Designing a minibinder against a Pontiella cupin

The binder covers a patch of strands and loops on a cupin type-2 domain-containing protein from Pontiella, along with the target's C-terminal tail. This surface mixes nonpolar and charged side chains, and the 83-residue starting design meets it mainly with its second and third helices and its own C-terminus.

Target: MDIYNVENGETVFDQDGCVGTRLYEAAGCEYVHLAIAPGGGIPEHALPLAVSFYVLEGRGRCTVSGAECEVSAGEMVECPPNEPRGWRNESAETLQVLVIKRAANRAGHELR

Starting binder: MLSREEVLARAREMLEEIERVYAKLEAEKDKEKRGYLANEIEDLYEEAVILLTEYGKENYPEFVEAFDTYFERAERALLRAGP

Folding the sequences together gives this model.
């Protein structure tokens, strides 16, 4: 049994007050922990990849497809592929978010 | 219906295109652009799967191995392209 956490993970993002740590990866998926300091965030960006954001602690402003909402601990946001998404922490506390990345199922990736 | 030589030529062309896109991916530093380049490789892979499945993938094992290798690399790059 392996335990994955921020302390034994790989830092994969450290910018704009946001630190991302990869907790786990396997074929077709990646799990990243984001720690977003007060005033920090992630600029809007788009990828051909669907992403789920689950807030572990704190609250922040999430933007998906041009819609913006405050998201708090225990809540999840789903972002479709190719839609802009971003985060901003306007609170006084660190915002912690679990990022769940899953590759789309594709016809034929079963050659092997 | 394609002959064996025609399938080999088509598969080689597709692999060469994947190789060209992969070279661009390796040189690209912008995470968002890397993600779209990786997705392009996965699209080309899907086309290769359609071709080889139609003509019997067991008849083209070296191409199957090559295409699968690039797919695995592209999928990893796509997953890592953003936060």

All structures and binding outcomes here are computer predictions, and none is measured. Each round makes several replacements in the incumbent, the best design so far.

Round 1. Binder K57 and F67 touch target L111, and binder R80 pairs with target E25. Do K57→Q, F67→M and R80→K strengthen predicted binding?

Prediction: No, binding gets far weaker. No reliable pose emerges, so contacts cannot explain the loss.

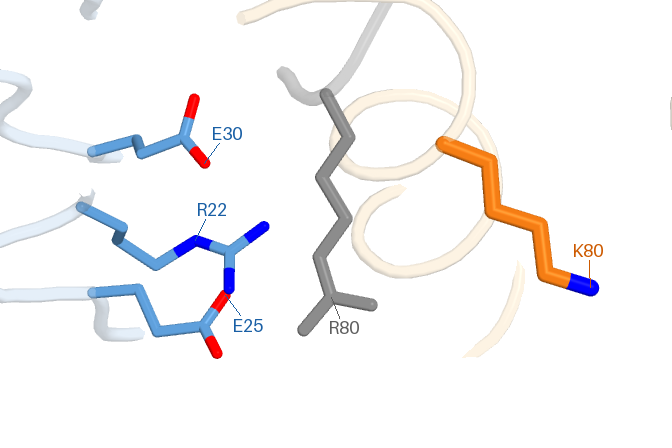
R80→K overlaid on the earlier pose near target R22, E25 and E30, with the old side chain gray, the new one orange and target residues blue. Dashes in these pictures mark polar contacts in a single prediction; the discussion ignores those that don't recur across predictions.

Round 2. Binder D68, F71 and P83 lie against target R112, H109 and I42, respectively. How does a variant with D68→E, F71→L and P83→A compare with the incumbent in modelled affinity?

Prediction: It falls far short and has no dependable placement. Shrinking two nonpolar side chains may cost packing.

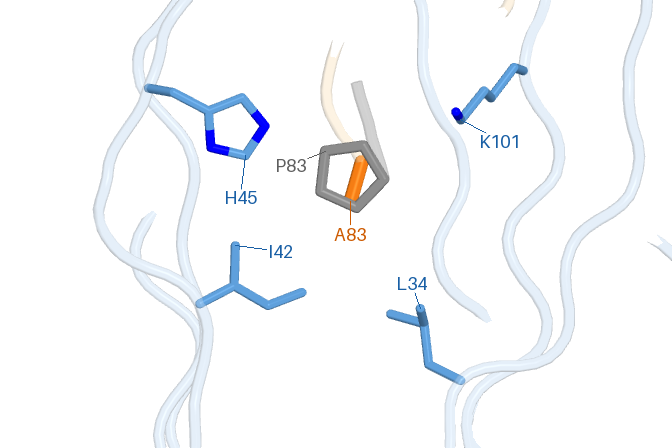
P83→A beside target L34, I42, H45 and K101.

Round 3. Binder E42 and D43 form salt bridges with target R106, while binder P83 touches target I42 and H45. If we swap in E42→L, D43→P and P83→K, does the predicted hold change?

Prediction: Yes, the binder loses much of its hold, and its position is uncertain. Removing two acids may weaken attraction to the arginine, and proline may disrupt helix 2.

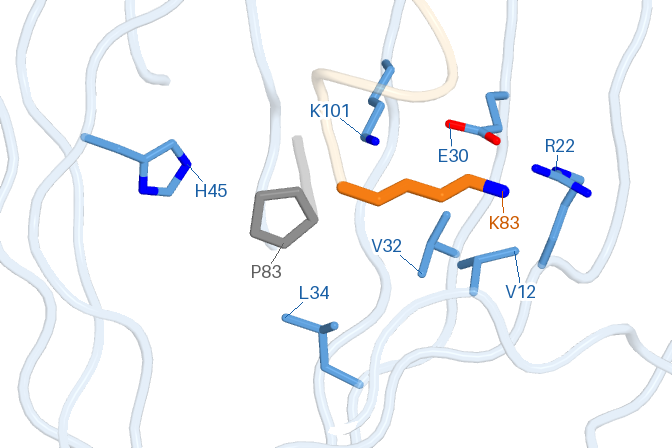
P83→K overlaid on the earlier pose near target V32, L34, H45 and K101.

Round 4. On binder helix 3, D68 and E72 engage target R112, and F71 rests on target H109. Do D68→S, F71→D and E72→D strengthen computed binding?

Prediction: No, binding gets weaker. Binder S68 and D72 still reach target R112, but the hydrogen bond to its backbone goes, and binder D71 has no lasting partner. Either loss could matter.

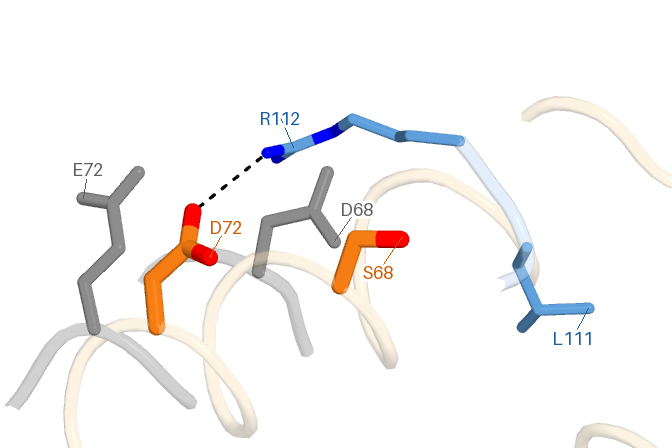
D68→S and E72→D beside target L111 and R112.

Round 5. Binder E46 pairs with target R106, and binder E75 hydrogen-bonds to the backbone of target G28. With E46→A and E75→I, how does expected affinity compare with the incumbent's?

Prediction: It falls short. Binder A46 makes no persistent contact, and I75 only grazes target G28 and A103. The likely cost is polar bonding that neither new side chain can supply.

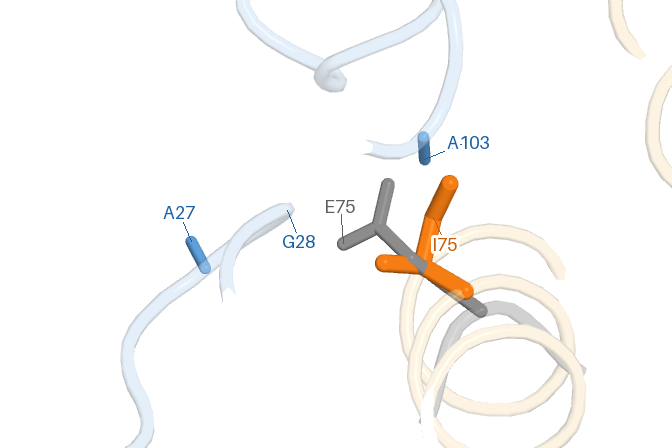
E75→I beside target A27, G28 and A103.

Round 6. Binder R80 pairs with target E25 but sits near the like charge of target R22; the binder's terminal P83 touches target I42 and H45. If we swap in R80→H and P83→M, is the modelled hold any different?

Prediction: Yes, it holds on better, and this variant becomes the incumbent. Binder H80 hydrogen-bonds to target R22 and E25, while binder M83 nestles among target F13, V32, L34, I42 and V99. Less repulsion and a better-filled hydrophobic pocket may both contribute.

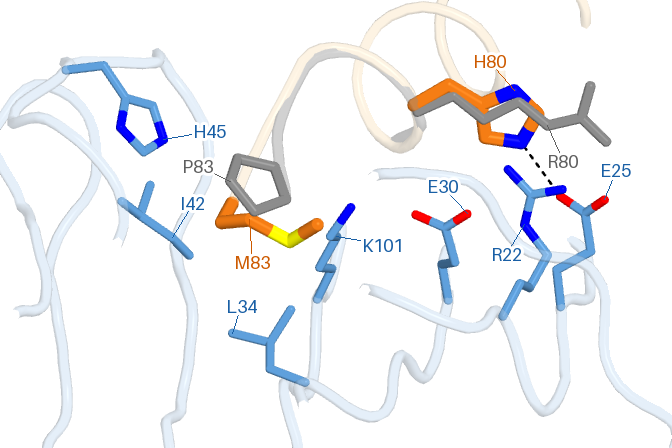
P83→M and R80→H among target R22, E25, L34, I42 and H45.

Round 7. Binder E32 bonds to the backbone of target A46, and binder L79 fits against target G28, C29, L49 and K101. Do E32→A and L79→Y strengthen predicted binding?

Prediction: No, binding gets much weaker, with no trustworthy pose. Alanine cannot make the side-chain hydrogen bond, and tyrosine may fit the leucine's niche poorly.

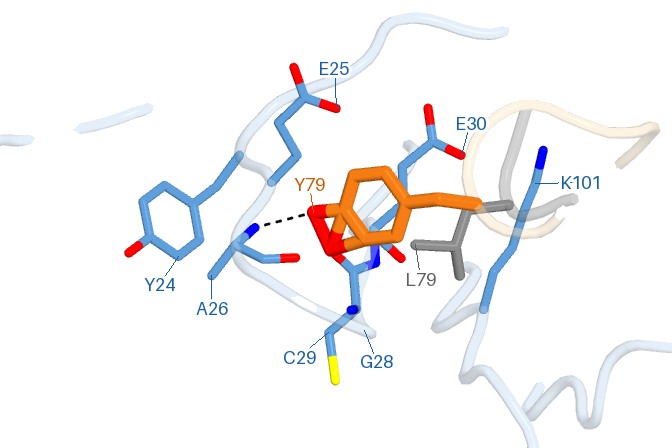
L79→Y beside target G28, C29, E30 and K101.

Round 8. Binder Y36 lies along target A46, L47 and P48 and hydrogen-bonds to target N82; binder M83 occupies the pocket. How does the Y36→F, M83→F variant compare in computed affinity?

Prediction: It matches the incumbent closely and is not kept. Binder F36 retains only target P48, while binder F83 meets target F13, L34, I42, V99 and K101. The pocket appears to accept a ring, though opposing effects could be cancelling.

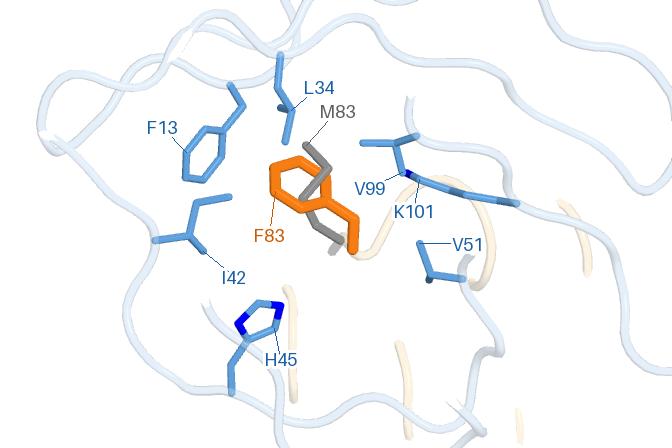
M83→F among target F13, L34, I42, V99 and K101.

Round 9. Binder E42 pairs with target R106, binder K57 contacts target L111, and binder M83 sits in the pocket. If we swap in E42→M, K57→V and M83→Y, does the expected hold change?

Prediction: Yes, it holds on better, and all three join the incumbent. Binder M42 still leans on target R106, and binder Y83 meets target F13, I42, P43 and H45, with a backbone bond to target K101. Binder V57 has no stable partner and helix 2 releases target L111, while helix 3 gains target R102, A103 and R106. Packing nearer the target's body may outweigh gripping the end of its tail.

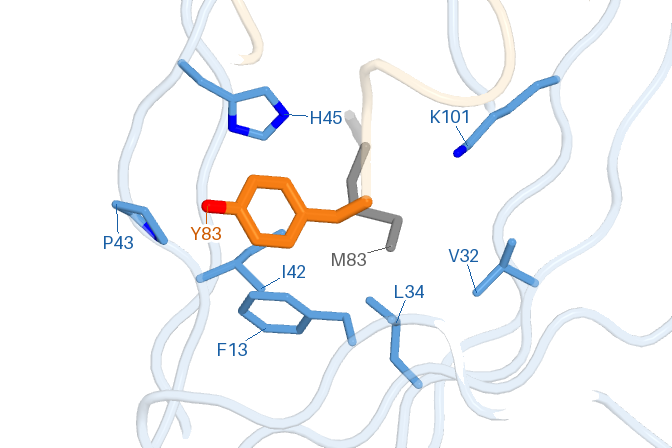
M83→Y among target F13, I42, P43, H45 and K101.

Round 10. Binder N39 hydrogen-bonds to target R106 and A107, and binder L79 touches target G28, C29 and K101 through A103. Do N39→V and L79→N strengthen modelled binding?

Prediction: No, binding weakens sharply. Binder V39 touches only target P48, while binder N79 bonds to the backbones of target G28 and A103. These new bonds apparently cannot repay the lost ones and the removal of a hydrophobic side chain.

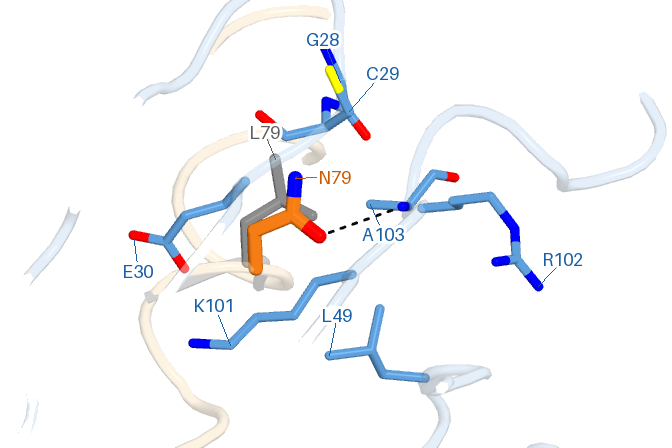
L79→N beside target G28, C29, K101 and A103.

Round 11. Binder K31 and A81 skim target L47, and binder E46 pairs with target R106. How do K31→R, E46→Q and A81→R compare with the incumbent in predicted affinity?

Prediction: The variant falls far short and finds no convincing pose. Removing an acid and adding positive charge may suit this basic stretch of the target poorly.

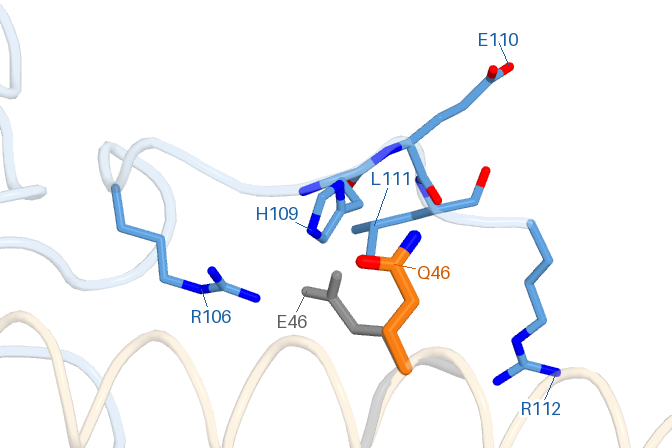
E46→Q overlaid on the earlier pose near target R106, H109 and L111.

Round 12. Binder E32 touches target A46, binder Y36 contacts target L47, P48 and N82, and binder G82 brushes target L47 and K101. If we swap in E32→P, Y36→R and G82→A, does the computed hold differ?

Prediction: Yes, it loses hold. Binder A82 gains a backbone bond to target K101, but binder P32 makes only glancing contact and R36 keeps just target P48. A looser fit along that target loop is a plausible cause.

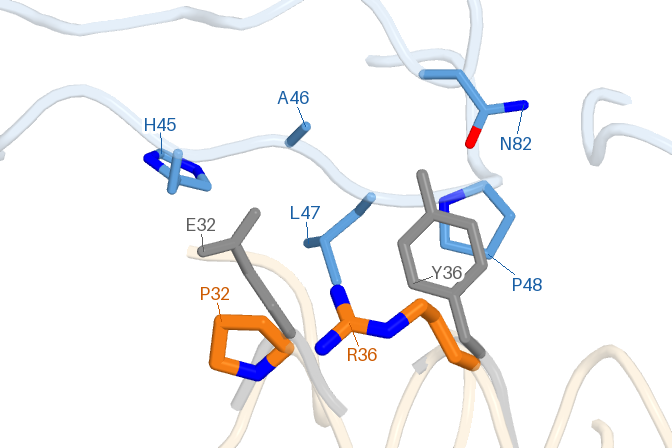
Y36→R and E32→P beside target A46, L47, P48 and N82.

Round 13. Binder Y36 spans target L47, P48 and N82, and binder L78 rests on target P48, L49 and R106. Do Y36→T and L78→Y strengthen expected binding?

Prediction: No, binding gets far weaker. Binder Y78 keeps the leucine's partners and adds a bond to the backbone of target P48, but binder T36 hardly reaches that proline and binder N39 loses it. The shorter threonine or bulkier tyrosine may unseat helix 2.

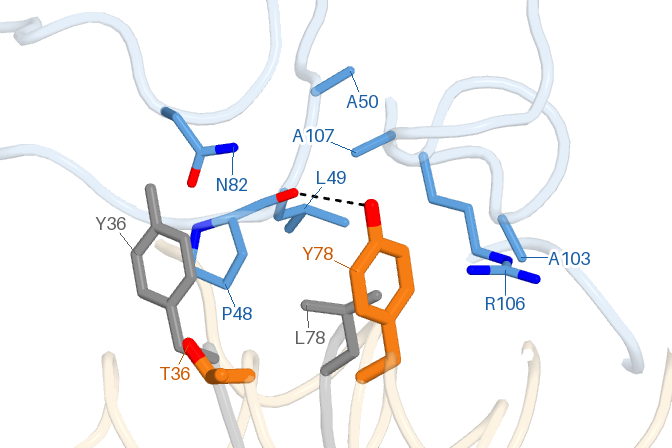
L78→Y and Y36→T around target P48, L49, N82 and R106.

Round 14. Binder D43 forms a salt bridge with target R106, and binder E75 bonds to target G28. With D43→Y and E75→L, how does modelled affinity compare?

Prediction: It falls far below the incumbent's. Binder Y43 scarcely meets target R106, and binder L75 touches target G28 and A107 without hydrogen bonding. As in round 5, the acids seem to supply something that packing does not.

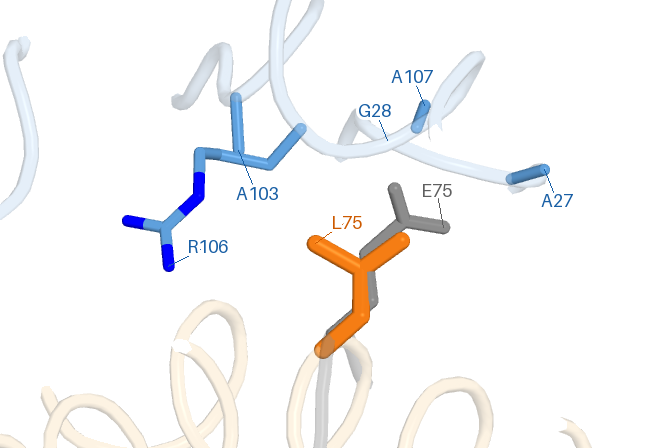
E75→L beside target G28, A103, R106 and A107.

Round 15. Binder Y36 contacts target L47, P48 and N82, binder D43 pairs with target R106, and binder I50 has no regular partner. If we swap in Y36→F, D43→H and I50→Q, does the predicted hold change?

Prediction: Yes, it loses hold. Binder F36 keeps only target P48, and neither binder H43 nor Q50 makes lasting contact. Since Y36→F also appears in the neutral round 8, the missing salt bridge is the likelier cause.

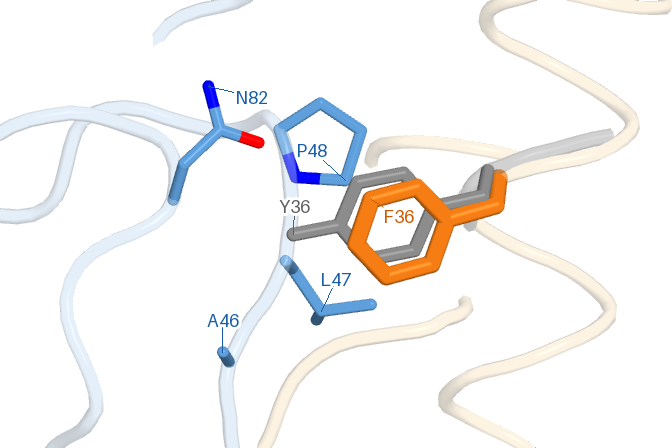
Y36→F beside target A46, L47, P48 and N82.

Round 16. Binder N39 bonds to target R106 and A107, and binder Y83 lies against target F13, I42, P43 and H45. Do N39→H and Y83→F strengthen computed binding?

Prediction: No, binding gets much weaker. The binder shifts, with its F83 against target L34, I42, V99 and K101 and its H39 touching only target P48. Binder M42, D43 and E46 all lose target R106, which probably explains much of the drop.

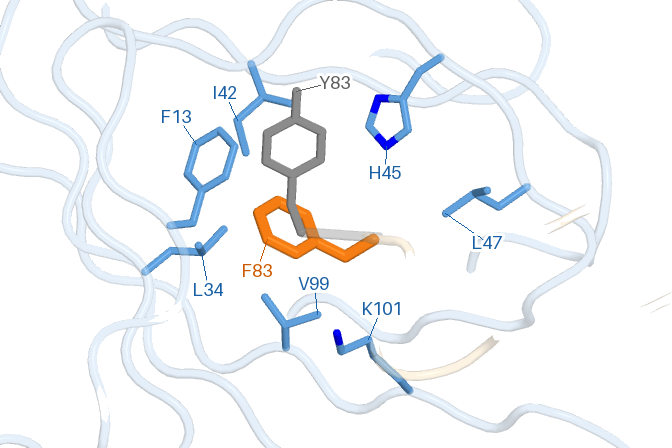
Y83→F among target F13, L34, I42, V99 and K101.

Round 17. Binder Y36 hydrogen-bonds to target N82, and binder E75 to target G28. How does the Y36→H, E75→D variant compare in expected affinity?

Prediction: It trails the incumbent by far. Binder H36 merely brushes target A46 and L47, as binder D75 does target G28 and A103. Both side chains are shorter and aspartate keeps the charge, suggesting that reach matters.

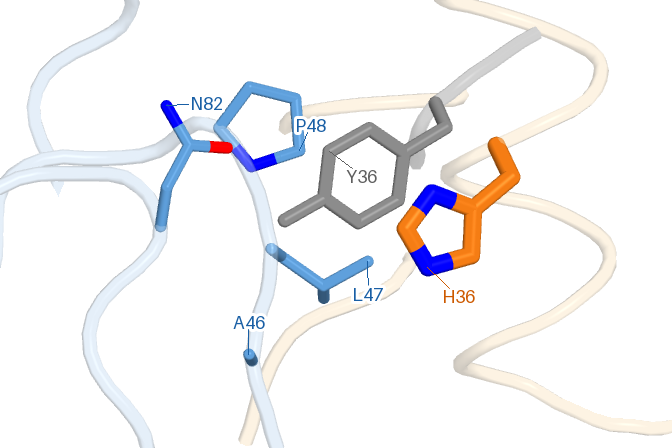
Y36→H beside target A46, L47, P48 and N82.

Round 18. Binder E32 touches target A46, and binder L79 sits against target G28, C29 and K101 through A103. If we swap in E32→R and L79→N, is the modelled hold any different?

Prediction: Yes, much of it is lost, and no clear pose remains. L79→N is shared with round 10, which casts suspicion on a polar residue here without isolating its effect.

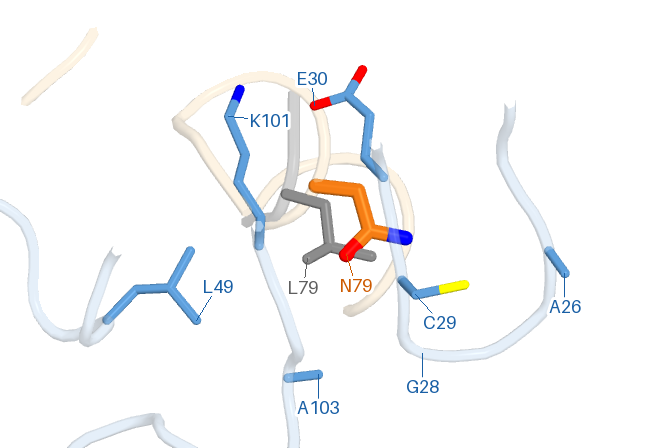
L79→N overlaid on the earlier pose near target G28, C29, K101 and A103.

Round 19. Binder N39 contacts target P48, R106 and A107, and binder Y83 meets target F13, I42, P43 and H45. Do N39→M and Y83→L strengthen predicted binding?

Prediction: No, binding gets far weaker, and the binder cannot be placed reliably. Every variant lacking binder N39 fares very poorly, so its hydrogen bonds may be important, though the lost ring could also contribute.

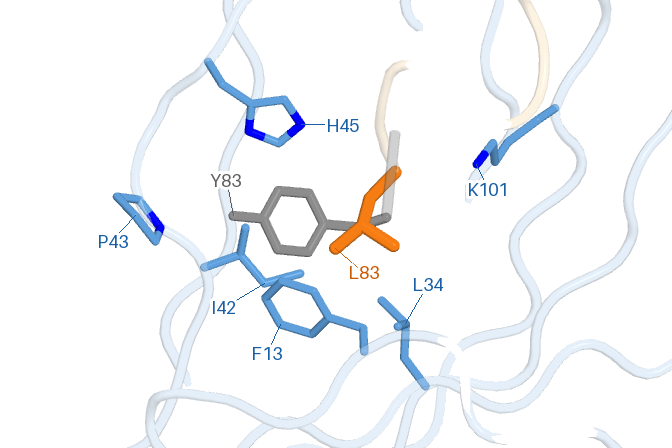
Y83→L among target F13, I42, P43 and H45.

The best design overall comes from round 9. It carries E42→M, K57→V, R80→H and P83→Y, has a confidently modelled interface, and is predicted to bind far better than the start.

Final binder: MLSREEVLARAREMLEEIERVYAKLEAEKDKEKRGYLANEIMDLYEEAVILLTEYGVENYPEFVEAFDTYFERAERALLHAGY

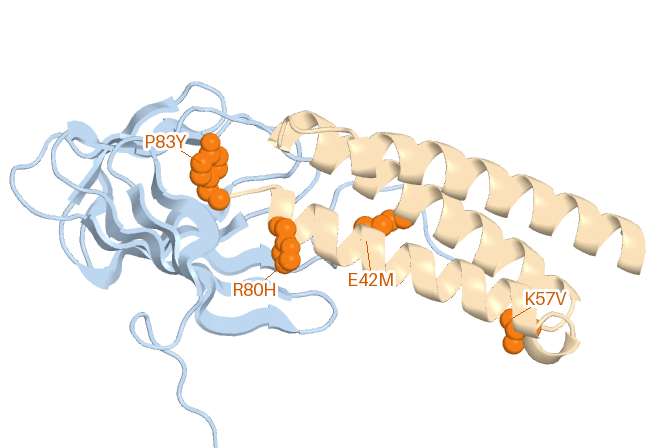
The final complex, with the target pale blue, the binder pale orange and side chains that differ from the start as orange spheres.

Because replacements always come in groups, what this target wants at any one position is an inference. On binder helix 2, the predictions favor a polar cluster around target R106: asparagine at 39 and acids at 43 and 46, with methionine tolerated at 42. They also favor an aromatic ring at binder 36 against target P48, where tyrosine additionally bonds to target N82.

On binder helix 3, they favor glutamate at 75, long enough to reach the backbone of target G28, leucines at 78 and 79, and histidine at 80 between target R22 and E25. At binder 83 they favor a large, mostly nonpolar side chain against target F13 and I42, with tyrosine in the best design.

The predictions argue against stripping the polar cluster, shortening binder E75 or making it nonpolar, exchanging the two leucines for bulkier or polar residues, and putting proline in helix 2. Contact with target L111 appears dispensable, and regaining it does not rescue variants that give up these central interactions.